The site on this bacterial pyrophosphatase posed a problem of mixed chemistry. Along one helical stretch, greasy side chains alternated with amides and charges, a glycine left a gap in the surface, and a neighbouring loop carried aspartates. A partner had to cover the nonpolar patches while accommodating the polar groups between them.

The target sequence: MNIKDLSDEVEKISLIYSKKFVIDRDGNWFVLKLQEEMGELIQSYLMMIKQGRHKGKTEEEIKDNFRKEVADVFSHVLLLAKFYKIDLEKEVEEKWLKWKK

The starting design, a 93-residue minibinder: ESIYERAMRIAEELEKSDGLAPQFVASMARDHAYAVRNGMPLKSLAMMSRNIVKFLRNFRDDLADTEDGKILAEVLEEAISIRREVREELRRQ

Backbone model:
């Protein structure tokens, strides 16, 4: 599955979610939701490196939660990019991959 | 005192720590202060204030009995007050 296919599938899920909870997915919402997901990523990161009080979870459950939060952040980048019609592969190629040459 | 000044004060208190959690919430508080000054829609400001309270609570609980947990707890009531004021203003629209 390529980036375009992932973006399309994540968009379908986000639309279902937005209809269920009556969310107006505007530009501000996408940006602020991405910020919120970053916070959840930080929360799971701190748990994984054992810098927080917490009990009852196994090391594997903590690592699994961290992986899922990374996927959540990535999915919200895909949603933001899709909303603004950003071609992520093109932008990465032009900014990052130009240094390969 | 304006919401701008109160959010900036929350950020300044949190920035007394170099810990990841206080630094992250401090950046959220600064963003909120600037959003207020720049006239962002009340629904966006409400989402920002809600998220600040969410992570102050979550990090305070996760980091309980640490210096960072204490710093996070010290600004929580002010953040809740700001959130309540923004929600009240939104409801009047």

The binder met the site with its second and third helices. Each mutant was compared with the parent sequence, meaning the best design up to that point. All structures and binding outcomes described here were computed, and none was measured.

## Mutant 1: positions 20 and 58

The binder with L20Q+N58Q was predicted to be a far weaker hit than the parent sequence. L20 had rested against the target's I42 and Y45, whereas glutamine only grazed Y45 and L46, and the binder's F59 also left that leucine. A new hydrogen bond from Q58 to the target's Q43 apparently could not offset the lost nonpolar cover.

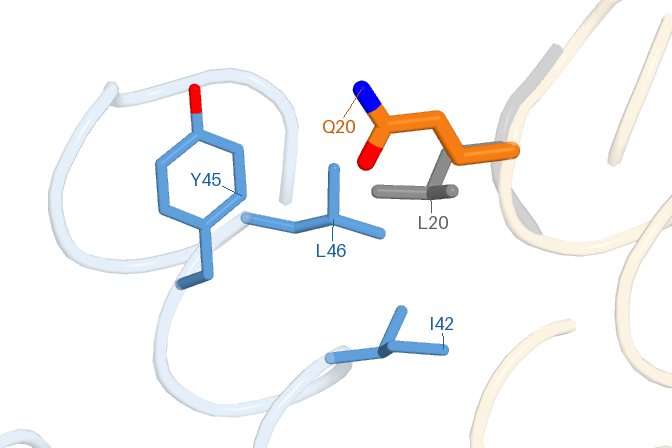
L20Q beside the target's I42, Y45 and L46, with the old side chain gray, the new one orange and target residues blue. In every panel, a dashed line is a polar contact in that particular model; the text counts only contacts that most of the models share.

## Mutant 2: positions 44 and 89

S44D+E89A, when placed in the parent sequence, shifted predicted binding favorably. Aspartate kept serine's hydrogen bond to the target's N28 and fitted more closely against it. Yet it sat near the like charge of the target's D26, and the binder's K43 lost its salt bridge to D24. Position 89 made no steady contact, so the gain had no clear explanation. Both swaps were carried forward.

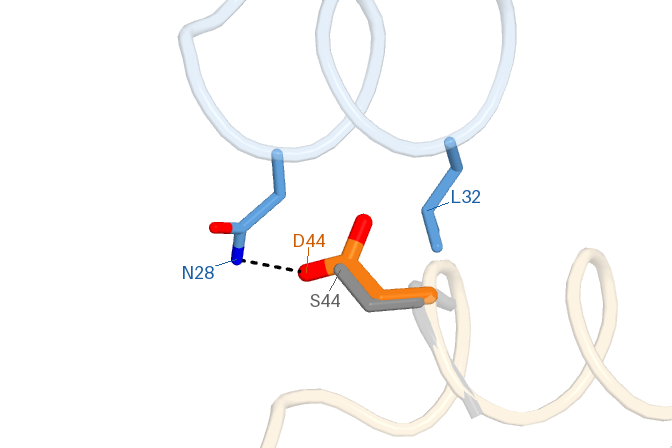
S44D with the target's N28 and L32.

## Mutant 3: positions 20 and 24

Judged against the parent sequence, L20Q+F24L greatly diminished predicted binding. The F24 ring had covered the target's M38, G39 and I42, but leucine reached only I42. Q20 touched L46 while giving up I42 and Y45. Glycine leaves room for a flat ring to approach a helix, and leucine probably filled that space poorly.

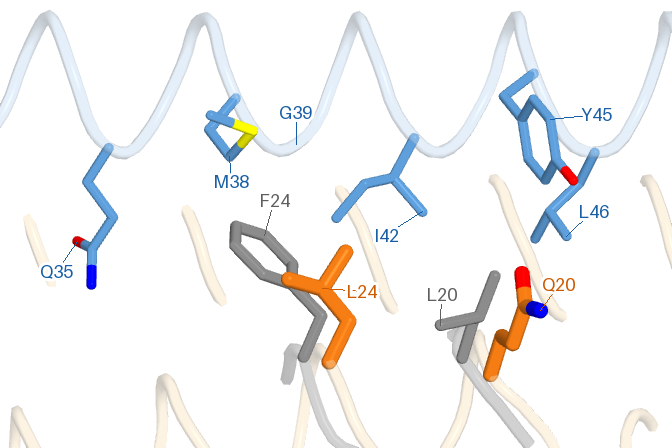
F24L and L20Q with the target's M38, G39, I42, Y45 and L46.

## Mutant 4: positions 28 and 31

M28N+D31S gave what was probably a worse binder, by prediction. Both positions faced the target's Q35. Asparagine added a hydrogen bond to it, but serine lost the one aspartate had made and scarcely reached it. Relocating the bond may have been poor compensation for methionine's larger nonpolar surface.

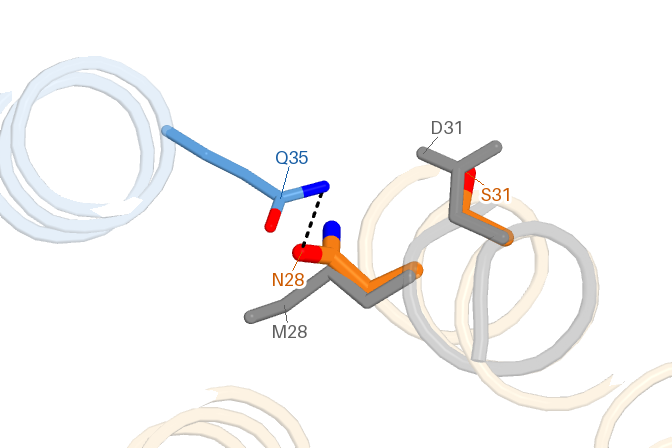
M28N and D31S around the target's Q35.

## Mutant 5: positions 3 and 55

After I3M+F55H, the modelled interface was plausibly less stable. F55 had lain across the target's E36, G39 and E40. Histidine stayed against G39 and bonded to the E36 backbone, while the binder's N51 gained a backbone bond to L32 and its D31 released Q35. Position 3 lay outside the interface, so the smaller, more polar ring was the likelier cause.

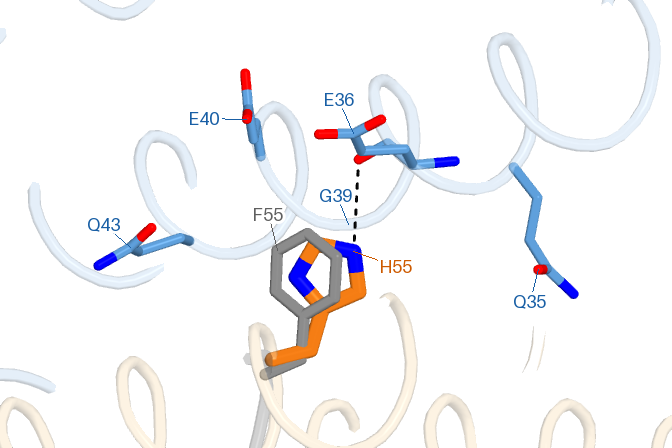
F55H with the target's E36, G39 and E40.

## Mutant 6: positions 47 and 55

With M47I+F55N included, the binder was expected to underperform the parent sequence by a wide margin. Long, flexible M47 had spanned the target's W29, L32 and K33, whereas isoleucine met only L32. N55 hardly reached G39. New hydrogen bonds from the binder's N51 seemingly did not make up for the uncovered surface and another loss of the D31 bond.

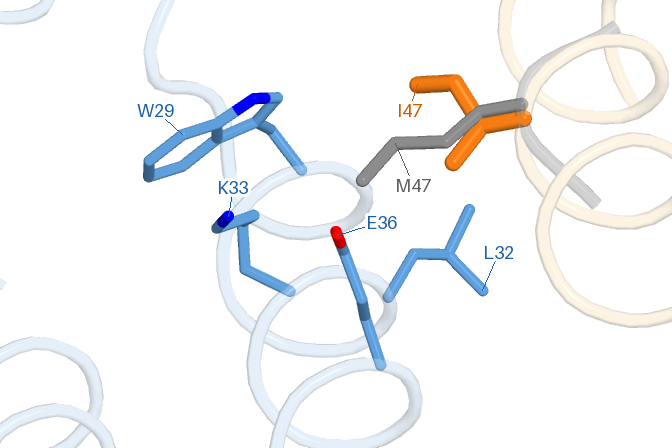
M47I with the target's W29, L32 and K33.

## Mutant 7: positions 24 and 48

The binder with F24I+M48L was a much weaker predicted hit. Leucine preserved methionine's contact with the target's L32, but I24 held only I42, abandoning M38 and G39. As with leucine there earlier, greasiness alone seemed no substitute for the ring's shape.

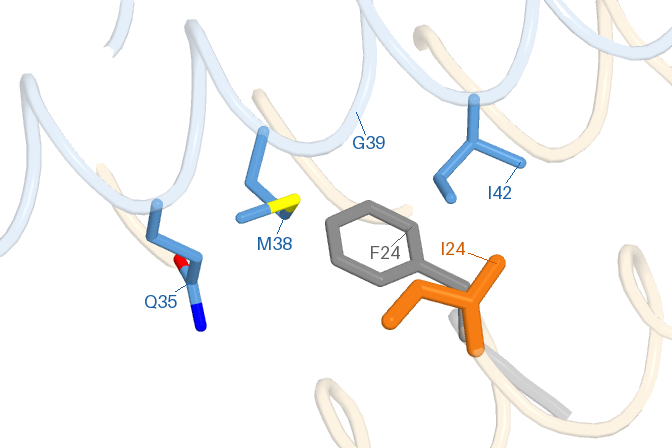
F24I with the target's M38, G39 and I42.

## Mutant 8: positions 20 and 59

L20I+F59W left predicted binding about where it was. Tryptophan covered the target's I42, Q43 and L46 as phenylalanine had, while I20 kept I42 but lost Y45 and L46. The binder's D65 gained a salt bridge to the target's R53, and its D62 lost a hydrogen bond to Q43. Gains and losses may have cancelled, and neither swap was kept.

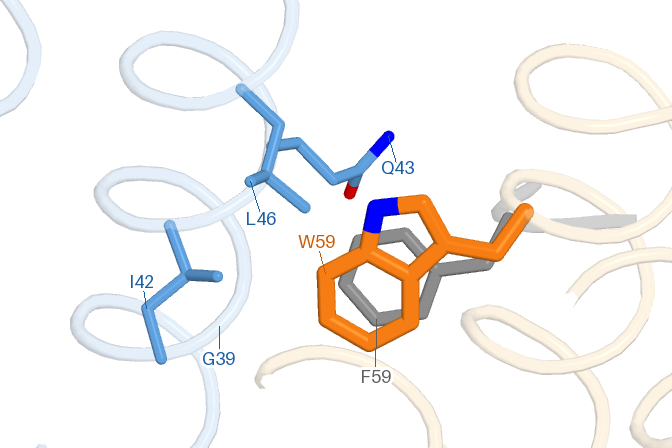
F59W with the target's I42, Q43 and L46.

## Mutant 9: positions 24 and 51

Against the parent sequence, F24Y+N51I conferred improved predicted binding. Tyrosine retained the ring's hold on the target's M38, G39 and I42 and added hydrogen bonds to the backbone at Q35 and G39. Isoleucine extended position 51's contact from the target's E36 to L32. Either the polar anchor or the extra nonpolar cover could have helped, and both swaps joined the parent sequence.

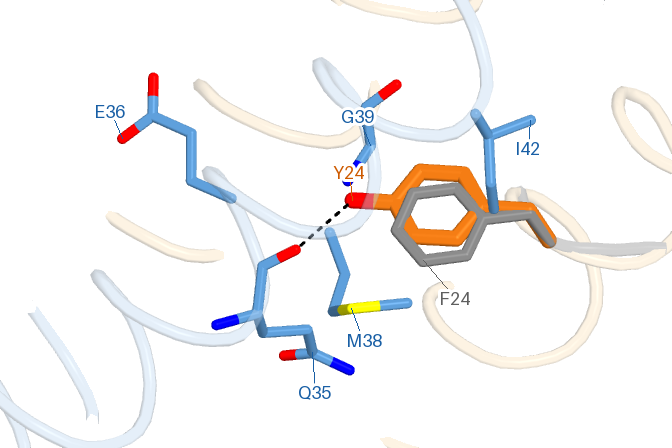
F24Y with the target's Q35, M38, G39 and I42.

## Mutant 10: positions 48 and 49

M48Q+S49A yielded a probably better binder in the predictions, and both swaps were retained. The contacts did not explain why: glutamine leaned on the target's L32 as methionine had, position 49 made no steady contact, and the binder's Y24 lost its bond to G39. Alanine's preference for helices might have steadied the binder itself.

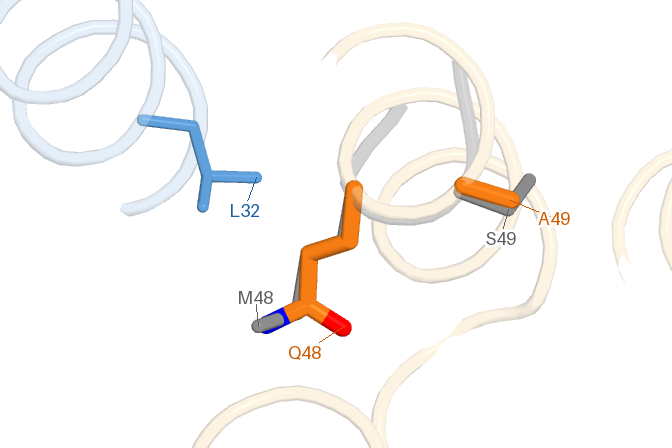
M48Q and S49A near the target's L32.

## Mutant 11: positions 31 and 44

The interface after D31M+D44E was modelled as much less stable. Methionine touched the target's Q35 but could not replace aspartate's hydrogen bond. Glutamate reached L32, yet lost the bond to the target's N28 and remained near the negative D26. The short aspartates probably suited these amides better.

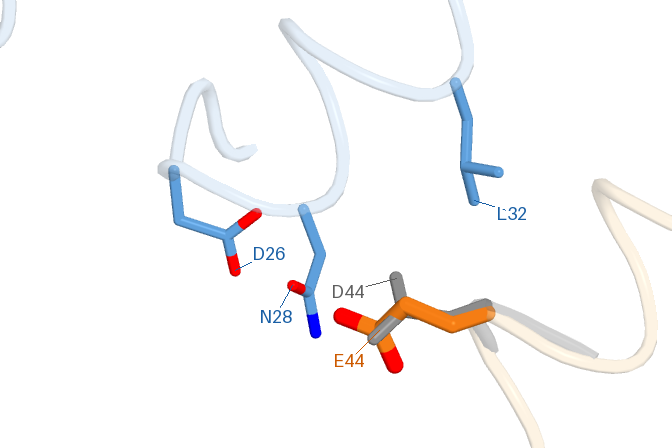
D44E with the target's D26, N28 and L32.

## Mutant 12: positions 24 and 44

Carrying Y24K+D44L, the binder was predicted to fall far behind the parent sequence. Lysine kept only the target's I42, losing M38, G39 and the backbone bond at Q35. L44 removed the charge repulsion and touched L32, but forfeited the bond to N28, while the binder's K43 parted from D26. Any benefit from removing the repulsion was apparently outweighed.

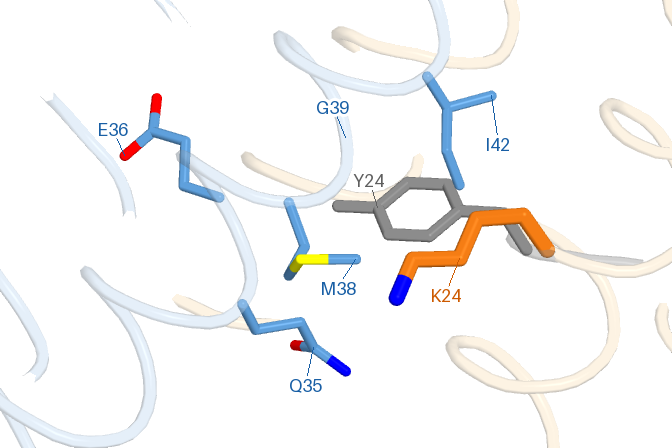
Y24K with the target's Q35, M38, G39 and I42.

## Mutant 13: positions 24 and 55

The binder with Y24F+F55H came out as a weaker predicted hit. F24 preserved the ring contacts but had no hydroxyl for the target's Q35 backbone. H55 again bonded to the E36 backbone while withdrawing from E40, and the binder's N58 lost a hydrogen bond to Q43. Either swap could have been responsible.

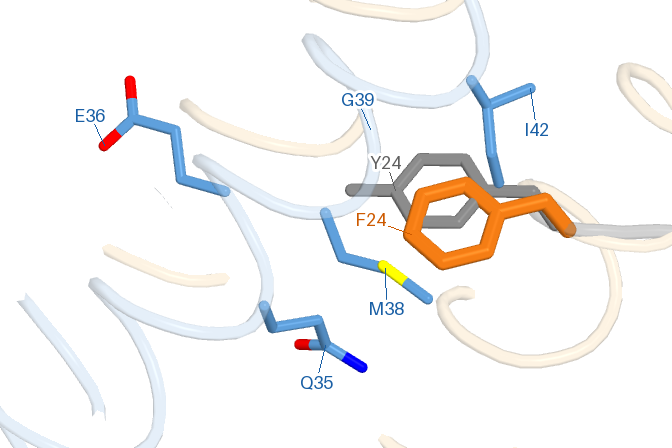
Y24F with the target's Q35, M38, G39 and I42.

## Mutant 14: positions 24 and 48

Y24F+Q48M, which restored the starting residues at both positions, shifted predicted binding unfavorably. Position 48 touched the target's L32 either way, but Q35 lost its hydrogen bonds from the binder's positions 24 and 31. This fitted a useful role for the tyrosine hydroxyl without isolating it.

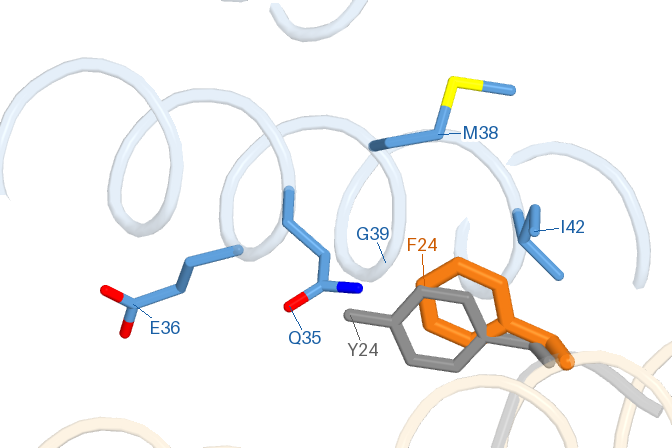
Y24F with the target's Q35, E36, M38, G39 and I42.

## Mutant 15: positions 48 and 51

Relative to the parent sequence, Q48M+I51Y sharply diminished predicted binding. M48 still met the target's L32. Y51 touched L32 and hydrogen-bonded to E36, but the binder's R50 lost its salt bridge to that glutamate. The bulky ring may have disturbed a more valuable charge pair.

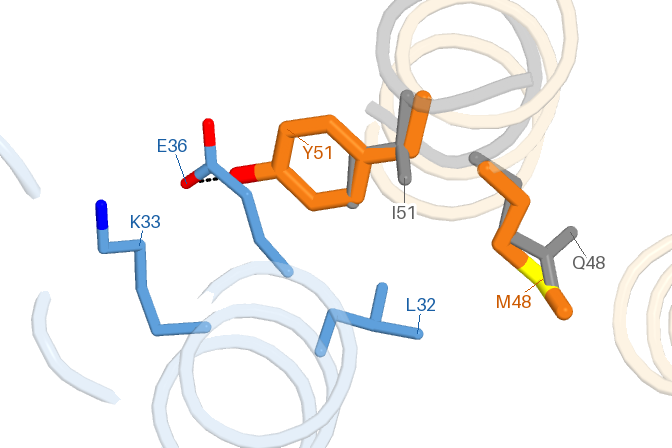
I51Y and Q48M with the target's L32, K33 and E36.

## Mutant 16: positions 63 and 71

L63Y+I71L was predicted to make a worse binder. Neither position had steadily touched the target, but Y63 now reached its L46, Q51 and G52 and bonded to the Q51 backbone. Meanwhile the binder's F59 lost I42 and L46. The new peripheral contact may have come at the expense of a better one.

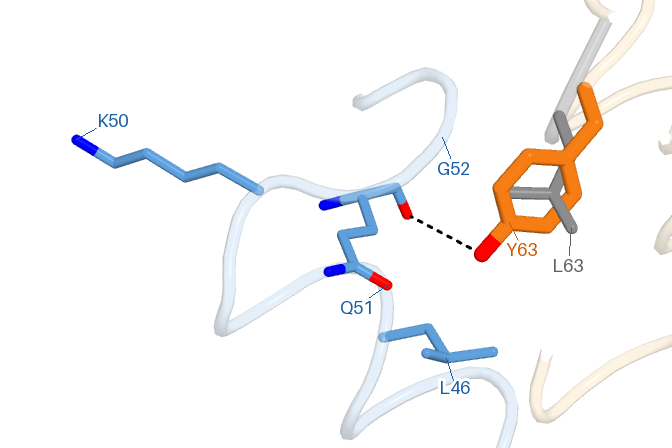
L63Y with the target's L46, Q51 and G52.

## Mutant 17: positions 43 and 59

Following K43E+F59W, the computed interface was far less stable. W59 preserved the contacts with the target's I42, Q43 and L46, whereas E43 lost the salt bridge to D26. Since tryptophan had been tolerated in mutant 8, the likelier cause was reversing the charge beside an acidic loop.

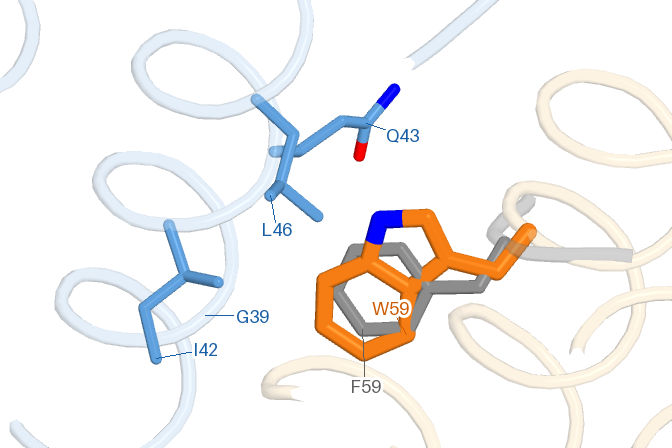
F59W with the target's I42, Q43 and L46.

## Mutant 18: positions 31 and 43

With D31E+K43F present, the binder was expected to underperform the parent sequence. Glutamate maintained the hydrogen bond to the target's Q35, but phenylalanine lost the D26 salt bridge and found no other partner. The decline was milder than in mutant 17, consistent with a neutral residue costing less here than an acid.

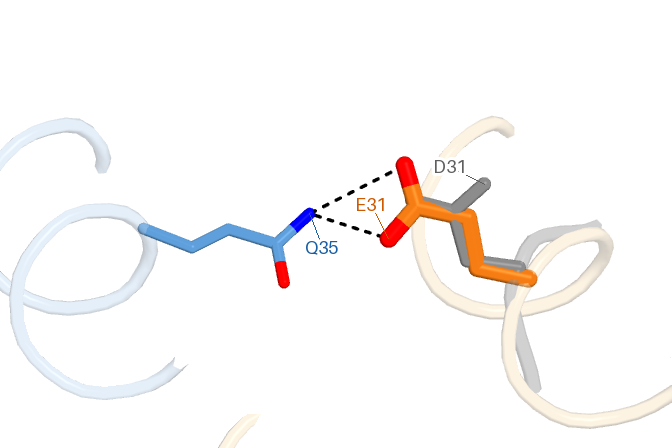
D31E with the target's Q35.

## Mutant 19: positions 24 and 44

The binder with Y24T+D44Y was a far weaker hit by prediction. Threonine kept only the target's I42. Y44 touched D26, N28 and L32, but bonded to D26 instead of N28, and the binder's K43 switched from D26 to D24. Once again, losing the ring at position 24 accompanied a large decline, though the other swap may have contributed.

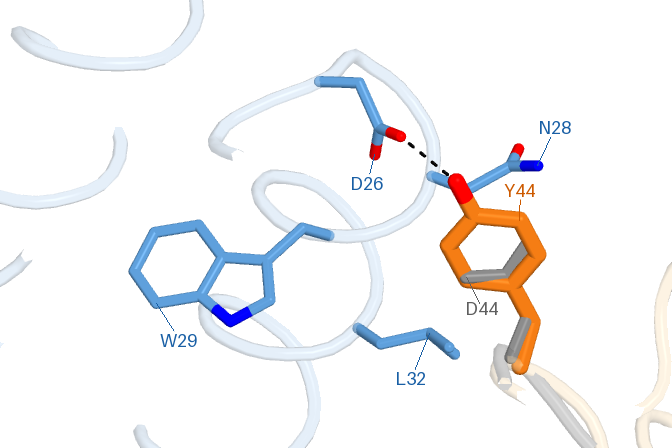
D44Y with the target's D26, N28 and L32.

## What the site favored

The best design was mutant 10, which combined F24Y+S44D+M48Q+S49A+N51I+E89A. It was predicted to bind far better than the starting design, and its interface was modelled with confidence.

Its sequence: ESIYERAMRIAEELEKSDGLAPQYVASMARDHAYAVRNGMPLKDLAMQARIIVKFLRNFRDDLADTEDGKILAEVLEEAISIRREVREALRRQ

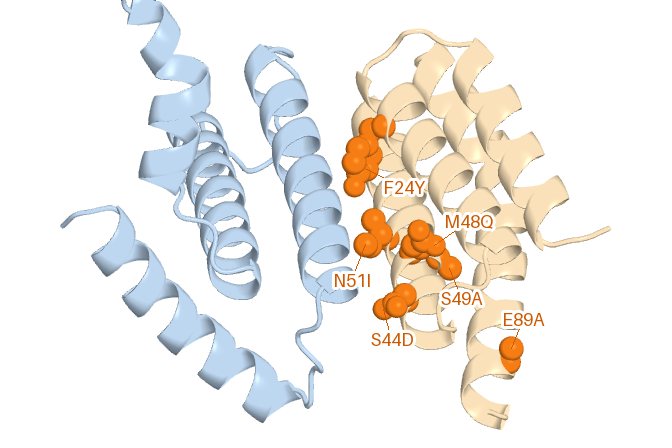
The final complex, with the target pale blue, the binder pale orange and side chains that differ from the start as orange spheres.

Because swaps came in pairs, each position's preference remained an inference. The predictions favored aromatic rings around the target's G39: tyrosine at binder position 24, also bonded to the Q35 backbone, and phenylalanine at 55. They favored nonpolar cover of the target's I42, Y45 and L46 from positions 20 and 59, methionine at 47 reaching W29, and compact isoleucine at 51. Glutamine served at 48.

Among polar contacts, they favored hydrogen bonds from the binder's D31 and D44 to the target's Q35 and N28, and a positive charge at 43 facing D26. The binder's R50 and K54 paired with the target's acidic helix face, and its N58 and D62 bonded to Q43.

The predictions argued against non-aromatic residues at 24, polar ones at 20 or 55, longer side chains at 44, an acid at 43, and new hydrogen bonds gained at the cost of existing nonpolar cover or salt bridges.